Reshaping a minibinder against a metallo-beta-lactamase domain protein

The starting design is an 85-residue minibinder that lays its second strand along the edge of a strand in its target, a metallo-beta-lactamase domain-containing protein from unclassified Deltaproteobacteria. All structures and binding outcomes here are computational estimates, and none has been measured.

The target sequence, possibly one domain of a larger protein: MDSVLLMDCGSGTLQRMARSGVVPVDLAGIFISHAHLDHIGDLTAILFMLHLPEQERADDLLIHAGPGMGKILEGLQGVFGEWLTPSGCALHALEHQEGRFEVGELLCEVRPVQHHSSSIGIRVRGADGCTVAYLGDTDLCDEAVELCRGVDLAIMECSLTDDDDRPGHLNPKRIAELARRAKPEGLLISHLYPETAELDIPALLESHGCRIPAAVAFDGMGIAIDPPAH

The starting binder: MFLPLEEVAHGTIVVTIYPDDEDLSLKEVLSHIPQNTASAVLVSVENLGEVIDDGKRYVDHRARIRLRASGRIIRVYFKVPVDKQ

Computed backbone of the complex, before any changes:
């Protein structure tokens, strides 16, 4: 049986899940990298779908997030009432700074990253040993490097250009240094800002000496990572 | 993403991206993945047939990318509107 972990749920996520054949009742868990609007914008819509009749689940639904998620969930439920309470299971927000947990058959490790006090990244290991890291928004930091160390696919943002040294985000130079230290097998750049949307990010990474293959995410992209040979 | 069940090995991790951008043409999709670099090469792009999503016609595709260092194949799945082939 496949385990489905939703990592962040910005606006439009519920519609896109439906187009991909994924419905909220079938999620094994939810991970929220931090509670900014662009990462949780569809959370209420997802919970409302779980409130509807005939959304029975065998297990409770867990939201894994950084510090403060419980209060945010309570606030949302205070505004919208029972519409954000699943009808077929209990709902729990589990707050992590650093930790390990399971989502179905997926083994997850989270660490604090350098963006916001609530920000965490995640490394996910499948039953066969395949690994994926998702950093959310972060600066280059030791914890981000450890999450990405040796993974099959490292997913990260590129919000800044190389001439922008603002803290809390990645630019191509910082991504290249992260990749040099962590040595993932592949990179996926999944969050661009208007300033970086027109850049040839893979070419910029190569110009900084990055030898890790890189792709830039697009709507509906699926990446399959097969288990290693036994 | 829509993977045929018989093409998914047990234990395969599938990452599906839910951005809020518009549909891309085939050429635009291919510009997002490595085609022939020092680290990776695009081996094939296969037509998996037409599907209908929200009343619009698409062609499902599978790209196979070989990582040069390991020889490993990574599969990328996407759909492109029939009028943007």
């Amino acid at each position: 049986m496949d385990s489905v972990l939703l990592m962040d749920c910005g606006s439009g996520t519920l519609q896109r899940m439906a187009r991909s054949g994924v419905v909220p009742v079938d999620l094994a868990g939810i991970f929220i990298s931090h509670a900014h609007l662009d990462h949780i914008g569809d959370l209420t819509a997802i919970l409302f779908m779980l409130h509807l009749p005939e959304q029975e689940r065998a297990d409770d639904l867990l939201i894994h997030a950084g510090p403060g998620m419980g209060k945010i969930l309570e606030g949302l439920q205070g505004v919208f009432g029972e519409w954000l309470t699943p009808s077929g299971c209990a709902l729990h927000a589990l707050e992590h700074q650093e930790g390990r947990f399971e989502v179905g058959e997926l083994l997850c490790e989270v660490r604090p990253v350098q963006h916001h006090s609530s920000s965490i990244g995640i490394r996910v290991r499948g039953a066969d040993g395949c690994t994926v890291a998702y950093l959310g928004d972060t600066d280059l930091c030791d914890e981000a490097v450890e999450l990405c160390r040796g993974v099959d696919l490292a997913i990260m943002e590129c919000s800044l250009t190389d001439d922008d040294d603002r803290p809390g985000h990645l630019n191509p130079k910082r991504i290249a240094e992260l990749a040099r230290r962590a040595k993932p097998e592949g990179l996926l750049i999944s969050h661009l800002y208007p300033e970086t949307a027109e850049l040839d990010i893979p070419a910029l990474l190569e110009s900084h000496g990055c030898r890790i293959p890189a792709a830039v995410a697009f709507d509906g992209m699926g990446i399959a990572i097969d288990p290693p040979a036994h | 993403m829509f993977l045929p069940l018989e093409e998914v090995a047990h234990g395969t991790i599938v990452v599906t991206i839910y951005p809020d951008d518009e549909d891309l043409s085939l050429k635009e999709v291919l510009s997002h993945i490595p085609q022939n670099t020092a680290s990776a090469v695009l081996v094939s792009v296969e037509n998996l047939g037409e599907v209908i999503d929200d009343g619009k016609r698409y062609v499902d595709h599978r790209a196979r990318i070989r990582l040069r260092a390991s020889g490993r194949i990574i599969r990328v799945y996407f759909k492109v509107p029939v009028d943007k082939q």

Binder residues I13, V15 and I17 make backbone hydrogen bonds along the target's G220–I225 stretch, and binder R75 and Y77 pair with that stretch too. Nearby, binder P19, L24, V29, H32 and F78 gather around the target's F218. Each round makes one or two substitutions in the template, meaning the best design so far.

Round 1 pairs V15A with D54I, and the result is a predicted loss in affinity. Alanine keeps the second strand's backbone bond to target I223 but loses valine's packing against target V132 and I155. Loop position 54 only grazes the target either way, though neighboring D53 loses its packing on target R19. Lost hydrophobic contact is a plausible cause, but the two changes cannot be separated. The template stays.

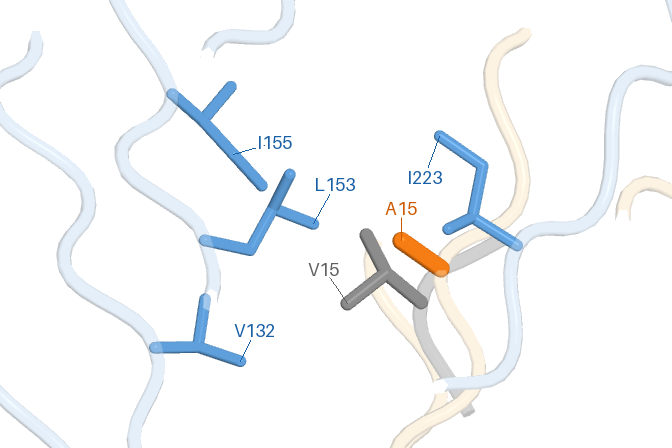
V15A near target V132, L153, I155 and I223, with the old side chain gray, the new one orange and target residues blue. In every panel, a dashed line is a polar contact in that particular model; the text counts only contacts that most of the models share.

Round 2 tries H10G, and predicted affinity goes sharply up. Neither residue does much more than brush target D128 from this loop. The notable change is at the binder's N-terminus, where M1 now makes backbone bonds to target G10 and D38 and packs against H39. Glycine can adopt backbone angles that other residues find costly, so it may let the chain turn and settle the first strand onto the target. H10G joins the template.

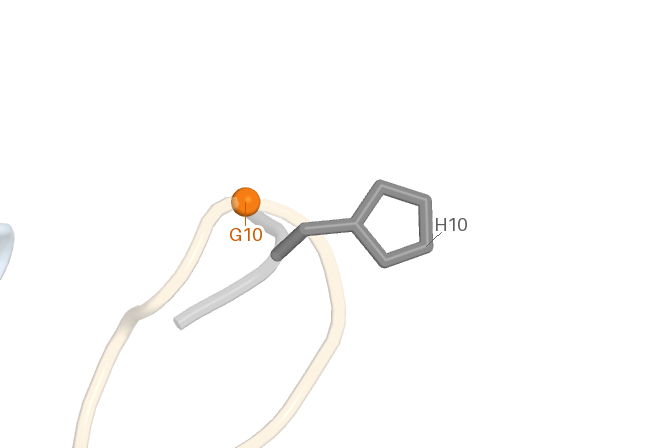
The H10G site, with no target residue close enough to be drawn.

In round 3, the I13Q substitution is predicted to be neutral for affinity. Isoleucine, in the second strand, packs against target C130 and makes a backbone bond to I225. With the polar glutamine, the pose shifts and this position rests on target I223 and A224. Binder M1 loses contacts while binder T12 gains hydrogen bonds to target D128, which may even things out. The template is unchanged.

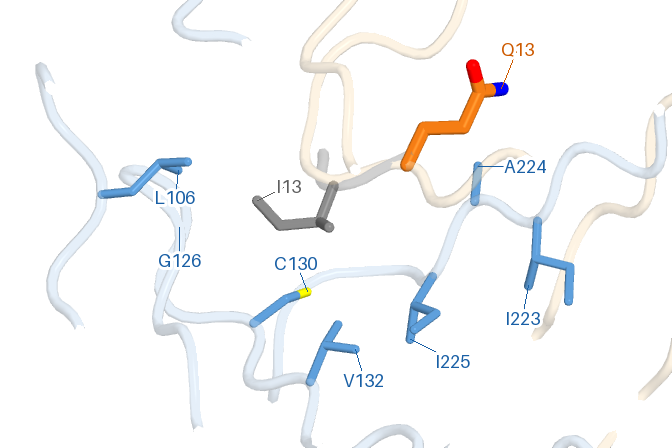
I13Q with target C130, V132, I223, A224 and I225.

Round 4's M1K variant should, by the prediction, bind less tightly than the template. The terminal methionine packs against target H39, S190 and H191. Lysine keeps the H191 contact and finds a salt bridge to target D219, but gives up the other packing and the backbone bond to target G10. Binder F2 and P4 also come away from target L6. A salt bridge seems poor compensation for that loosening, and methionine stays.

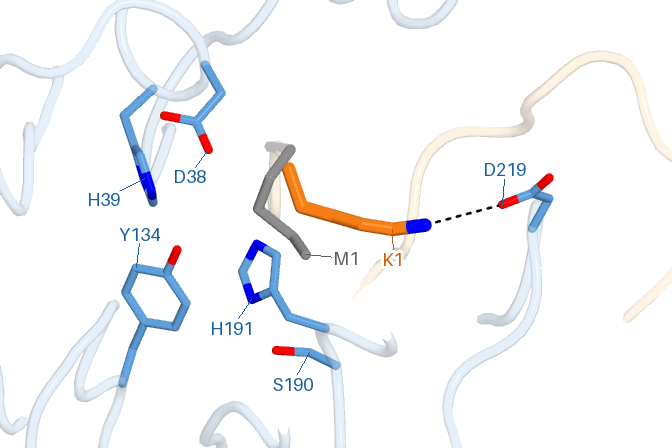
M1K with target D38, H39, S190, H191 and D219.

Round 5 brings V15W together with D21S, and modelled binding holds. Tryptophan trades valine's contact with target I155 and its backbone bond to I223 for packing along target G220, M221 and G222. In the loop, serine gives up aspartate's salt bridge to target R16 but also removes a negative charge close to target D219. These trades may cancel, and neither substitution is kept.

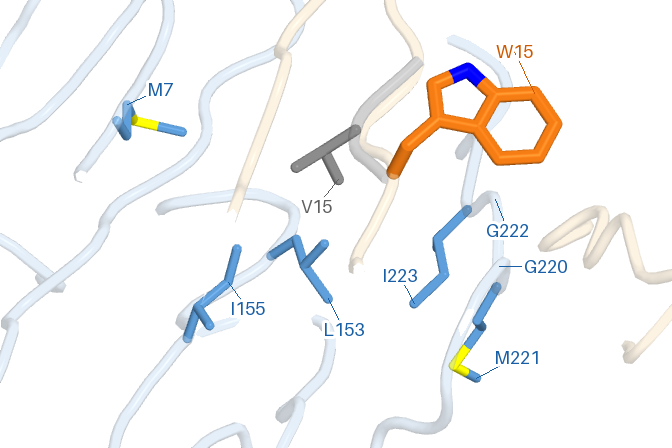
V15W with target I155, G220, M221, G222 and I223.

When L5R and E6D are made in round 6, predicted affinity falls steeply. Binder L5, in the first strand, pairs its backbone with the target's own L5 and packs among target M7, L106, V124 and V132. Arginine loses all of this and only skims target D2. At position 6, glutamate's contact with target V4 is gone, and aspartate holds nothing steadily. A charge aimed at such a hydrophobic patch is the likelier culprit, though it is not tested alone. Both are discarded.

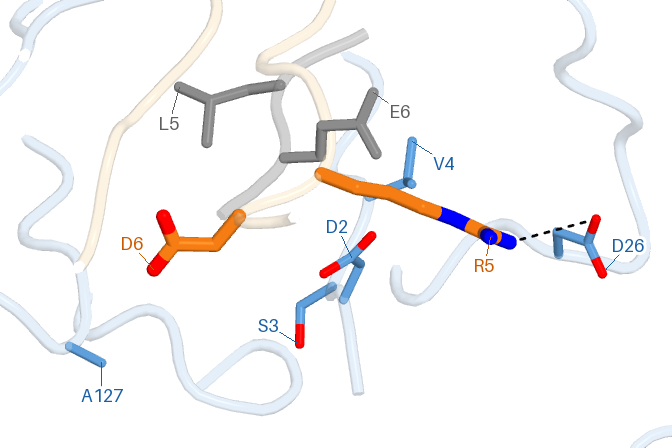
L5R and E6D with target D2, S3 and V4, the old binder laid onto the new pose.

Round 7 scores P4L against the target and finds a predicted gain in affinity. Proline in the first strand touches only target L6, whereas leucine reaches V4, L6, M17 and V22. Binder F2 also picks up target M17. Leucine suits a strand better than proline does, and its longer side chain probably fills this greasy surface more fully. P4L enters the template.

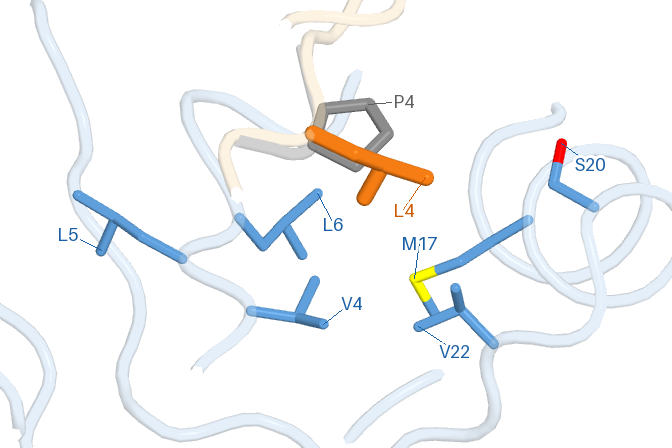
P4L with target V4, L6, M17 and V22.

Round 8 combines F2Y with V15A, and predicted affinity goes down. Like phenylalanine, tyrosine in the first strand lies against target L6, T13 and R16, but it misses M17. Alanine at 15 keeps its backbone bond and loses target V132. Both variants carrying V15A fare worse, which suggests that alanine is too small here, although each has a second change that could share the blame. The template stands.

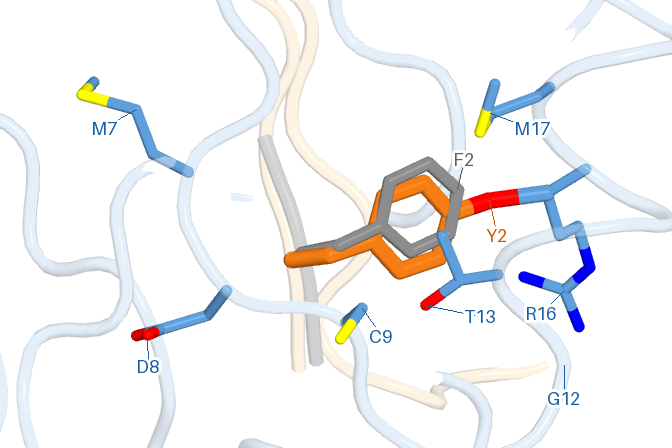
F2Y with target T13, R16 and M17.

In round 9, the G11V substitution is predicted to reduce affinity greatly. Glycine at the start of the second strand sits lightly by target D128, C130, I225 and P227. With valine the pose shifts, leaving this position faintly touching target S3 and L5, and binder M1 loses its hold on target G10, D38 and Y134. A branched side chain may not fit the space or the backbone shape needed here. Glycine remains.

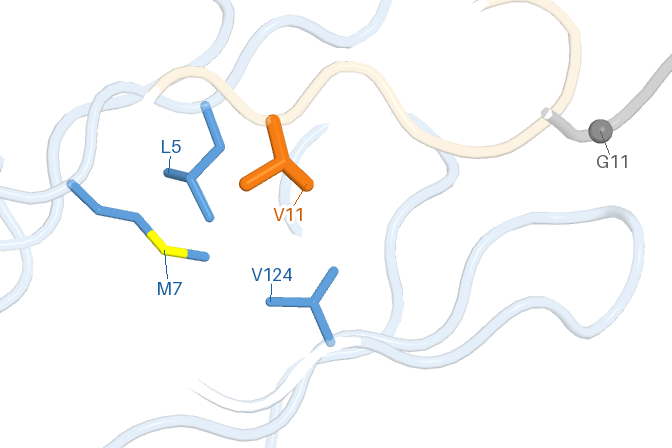
G11V with target L5, M7 and V124, the old binder laid onto the new pose.

Round 10's D53H variant is expected to bind about as well as the template. Aspartate in the third strand leans on target R19, and histidine does the same while adding a hydrogen bond to that residue's backbone. The extra bond brings no evident benefit, so the template keeps aspartate.

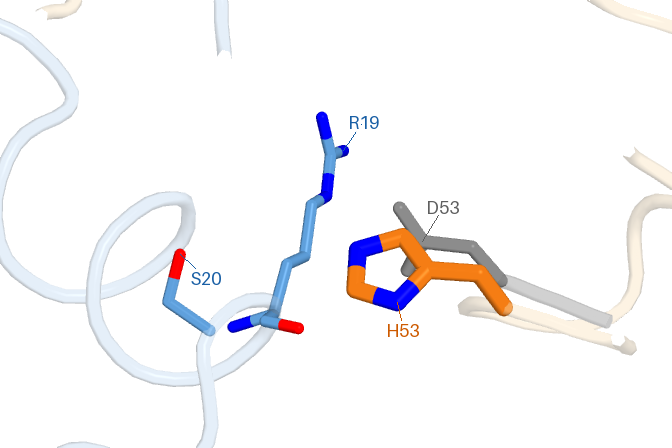
D53H with target R19 and S20.

Round 11 turns to E7L, and computed binding holds steady. Glutamate in the first strand packs against target G126 and A127 and hydrogen-bonds to the A127 backbone, but sits near the like-charged E105. Leucine instead packs on target E105 and L106 and makes a backbone bond to S3. Removing a repulsion while losing the old contacts looks like an even trade, and it is not adopted.

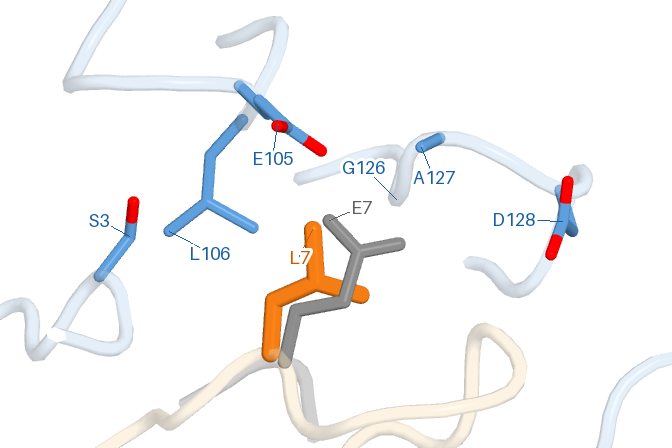
E7L with target S3, E105, L106, G126 and A127.

With R75W in round 12, predicted affinity is preserved. Tryptophan in the fifth strand loses arginine's packing on target A224 and its salt bridge to D226, yet keeps the backbone bond to A224. The strand pairing may matter more here than the side chain. The template retains arginine.

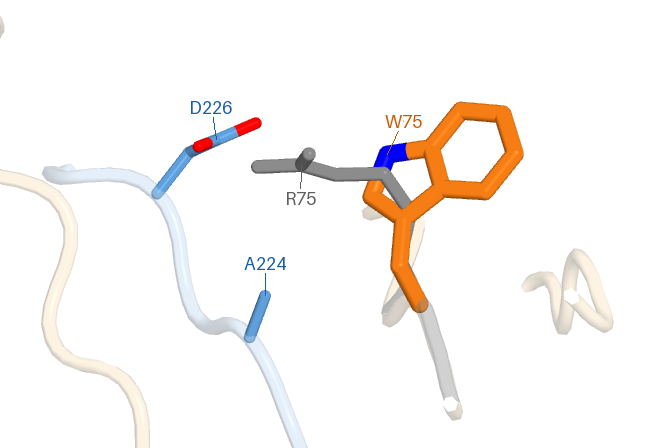
R75W with target A224 and D226.

Round 13 scores V8P with V14T and shows essentially no change in predicted affinity. Position 8, in the first strand, has only a glancing contact with target D2 as either residue. In the second strand, threonine loosens valine's packing on target A224, but its similar shape may make it an easy stand-in. Neither is carried forward.

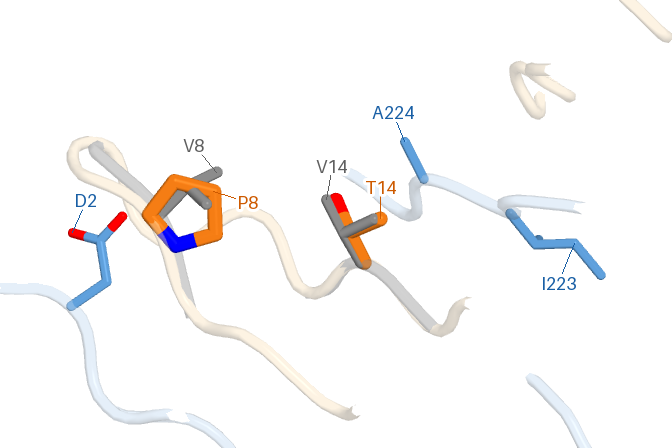
V14T and V8P with target D2, I223 and A224.

Round 14 introduces E6R and P19I, and predicted affinity goes up. Arginine packs against target V4 as glutamate does. Isoleucine keeps the loop proline's contacts with target A217, F218 and D219 and adds a backbone hydrogen bond to D219, while binder D21 regains a salt bridge to target R16. Replacing proline frees a backbone NH, and arginine may suit the acidic target D2 nearby, but neither change can claim the gain alone. Both join the template.

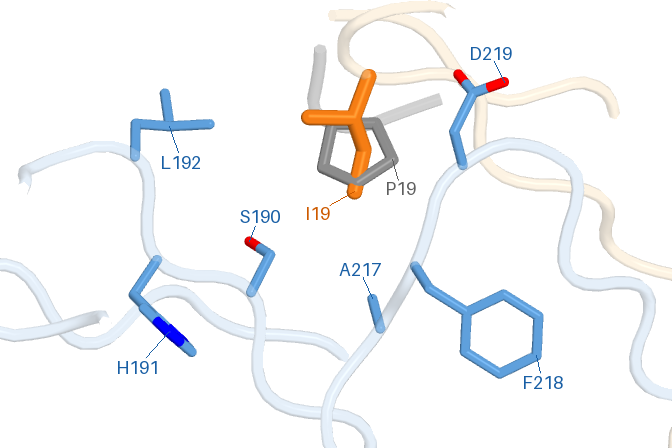
P19I with target A217, F218 and D219.

In round 15, the N36D substitution is predicted to leave affinity about the same. This loop position has no lasting contact with the target as asparagine or aspartate, which probably explains why the added charge matters so little. The template stays as it is.

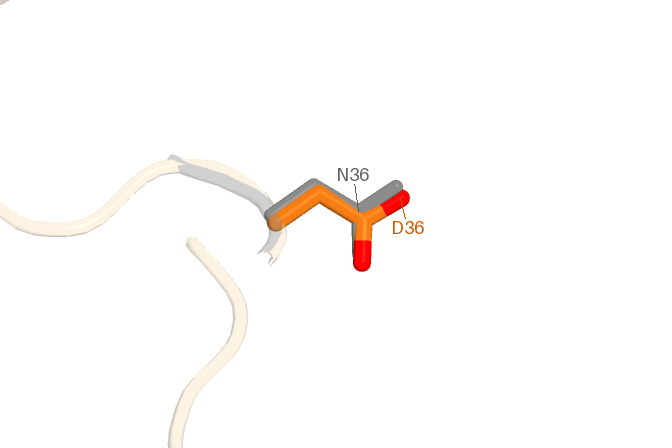
The N36D site, with no target residue close enough to be drawn.

The best design overall is the round 14 template, carrying P4L, E6R, H10G and P19I. It has a confidently modelled interface and is predicted to bind far better than the start.

Its sequence: MFLLLREVAGGTIVVTIYIDDEDLSLKEVLSHIPQNTASAVLVSVENLGEVIDDGKRYVDHRARIRLRASGRIIRVYFKVPVDKQ

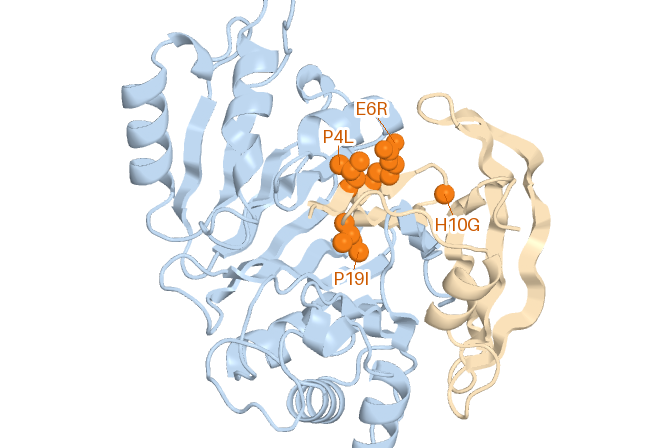
The final complex, with the target pale blue, the binder pale orange and the side chains that differ from the start as orange spheres.

For this target, the predictions favor a binder that pairs with two strands. Binder L3, L5 and E7 run along target S3–M7, while binder I13, V15, I17, R75 and Y77 bond to the G220–I225 backbone. They favor hydrophobic side chains on the first strand, with leucine at 4 against target L6 and V22 and, on less direct evidence, leucine at 5 among target M7, L106, V124 and V132 and phenylalanine at 2 by target M17. Methionine is preferred over lysine at 1, and glycine at both 10 and 11. Arginine at 6 and isoleucine at 19 are favored as a pair, with the latter joining the largely nonpolar cluster around target F218.

The predictions argue against valine at 11 and, from paired substitutions only, against a charge at 5 or shrinking 15 to alanine. Binder positions 7, 13, 36, 53 and 75 each tolerate the one alternative tried, and a new salt bridge or hydrogen bond does not in itself guarantee better predicted binding.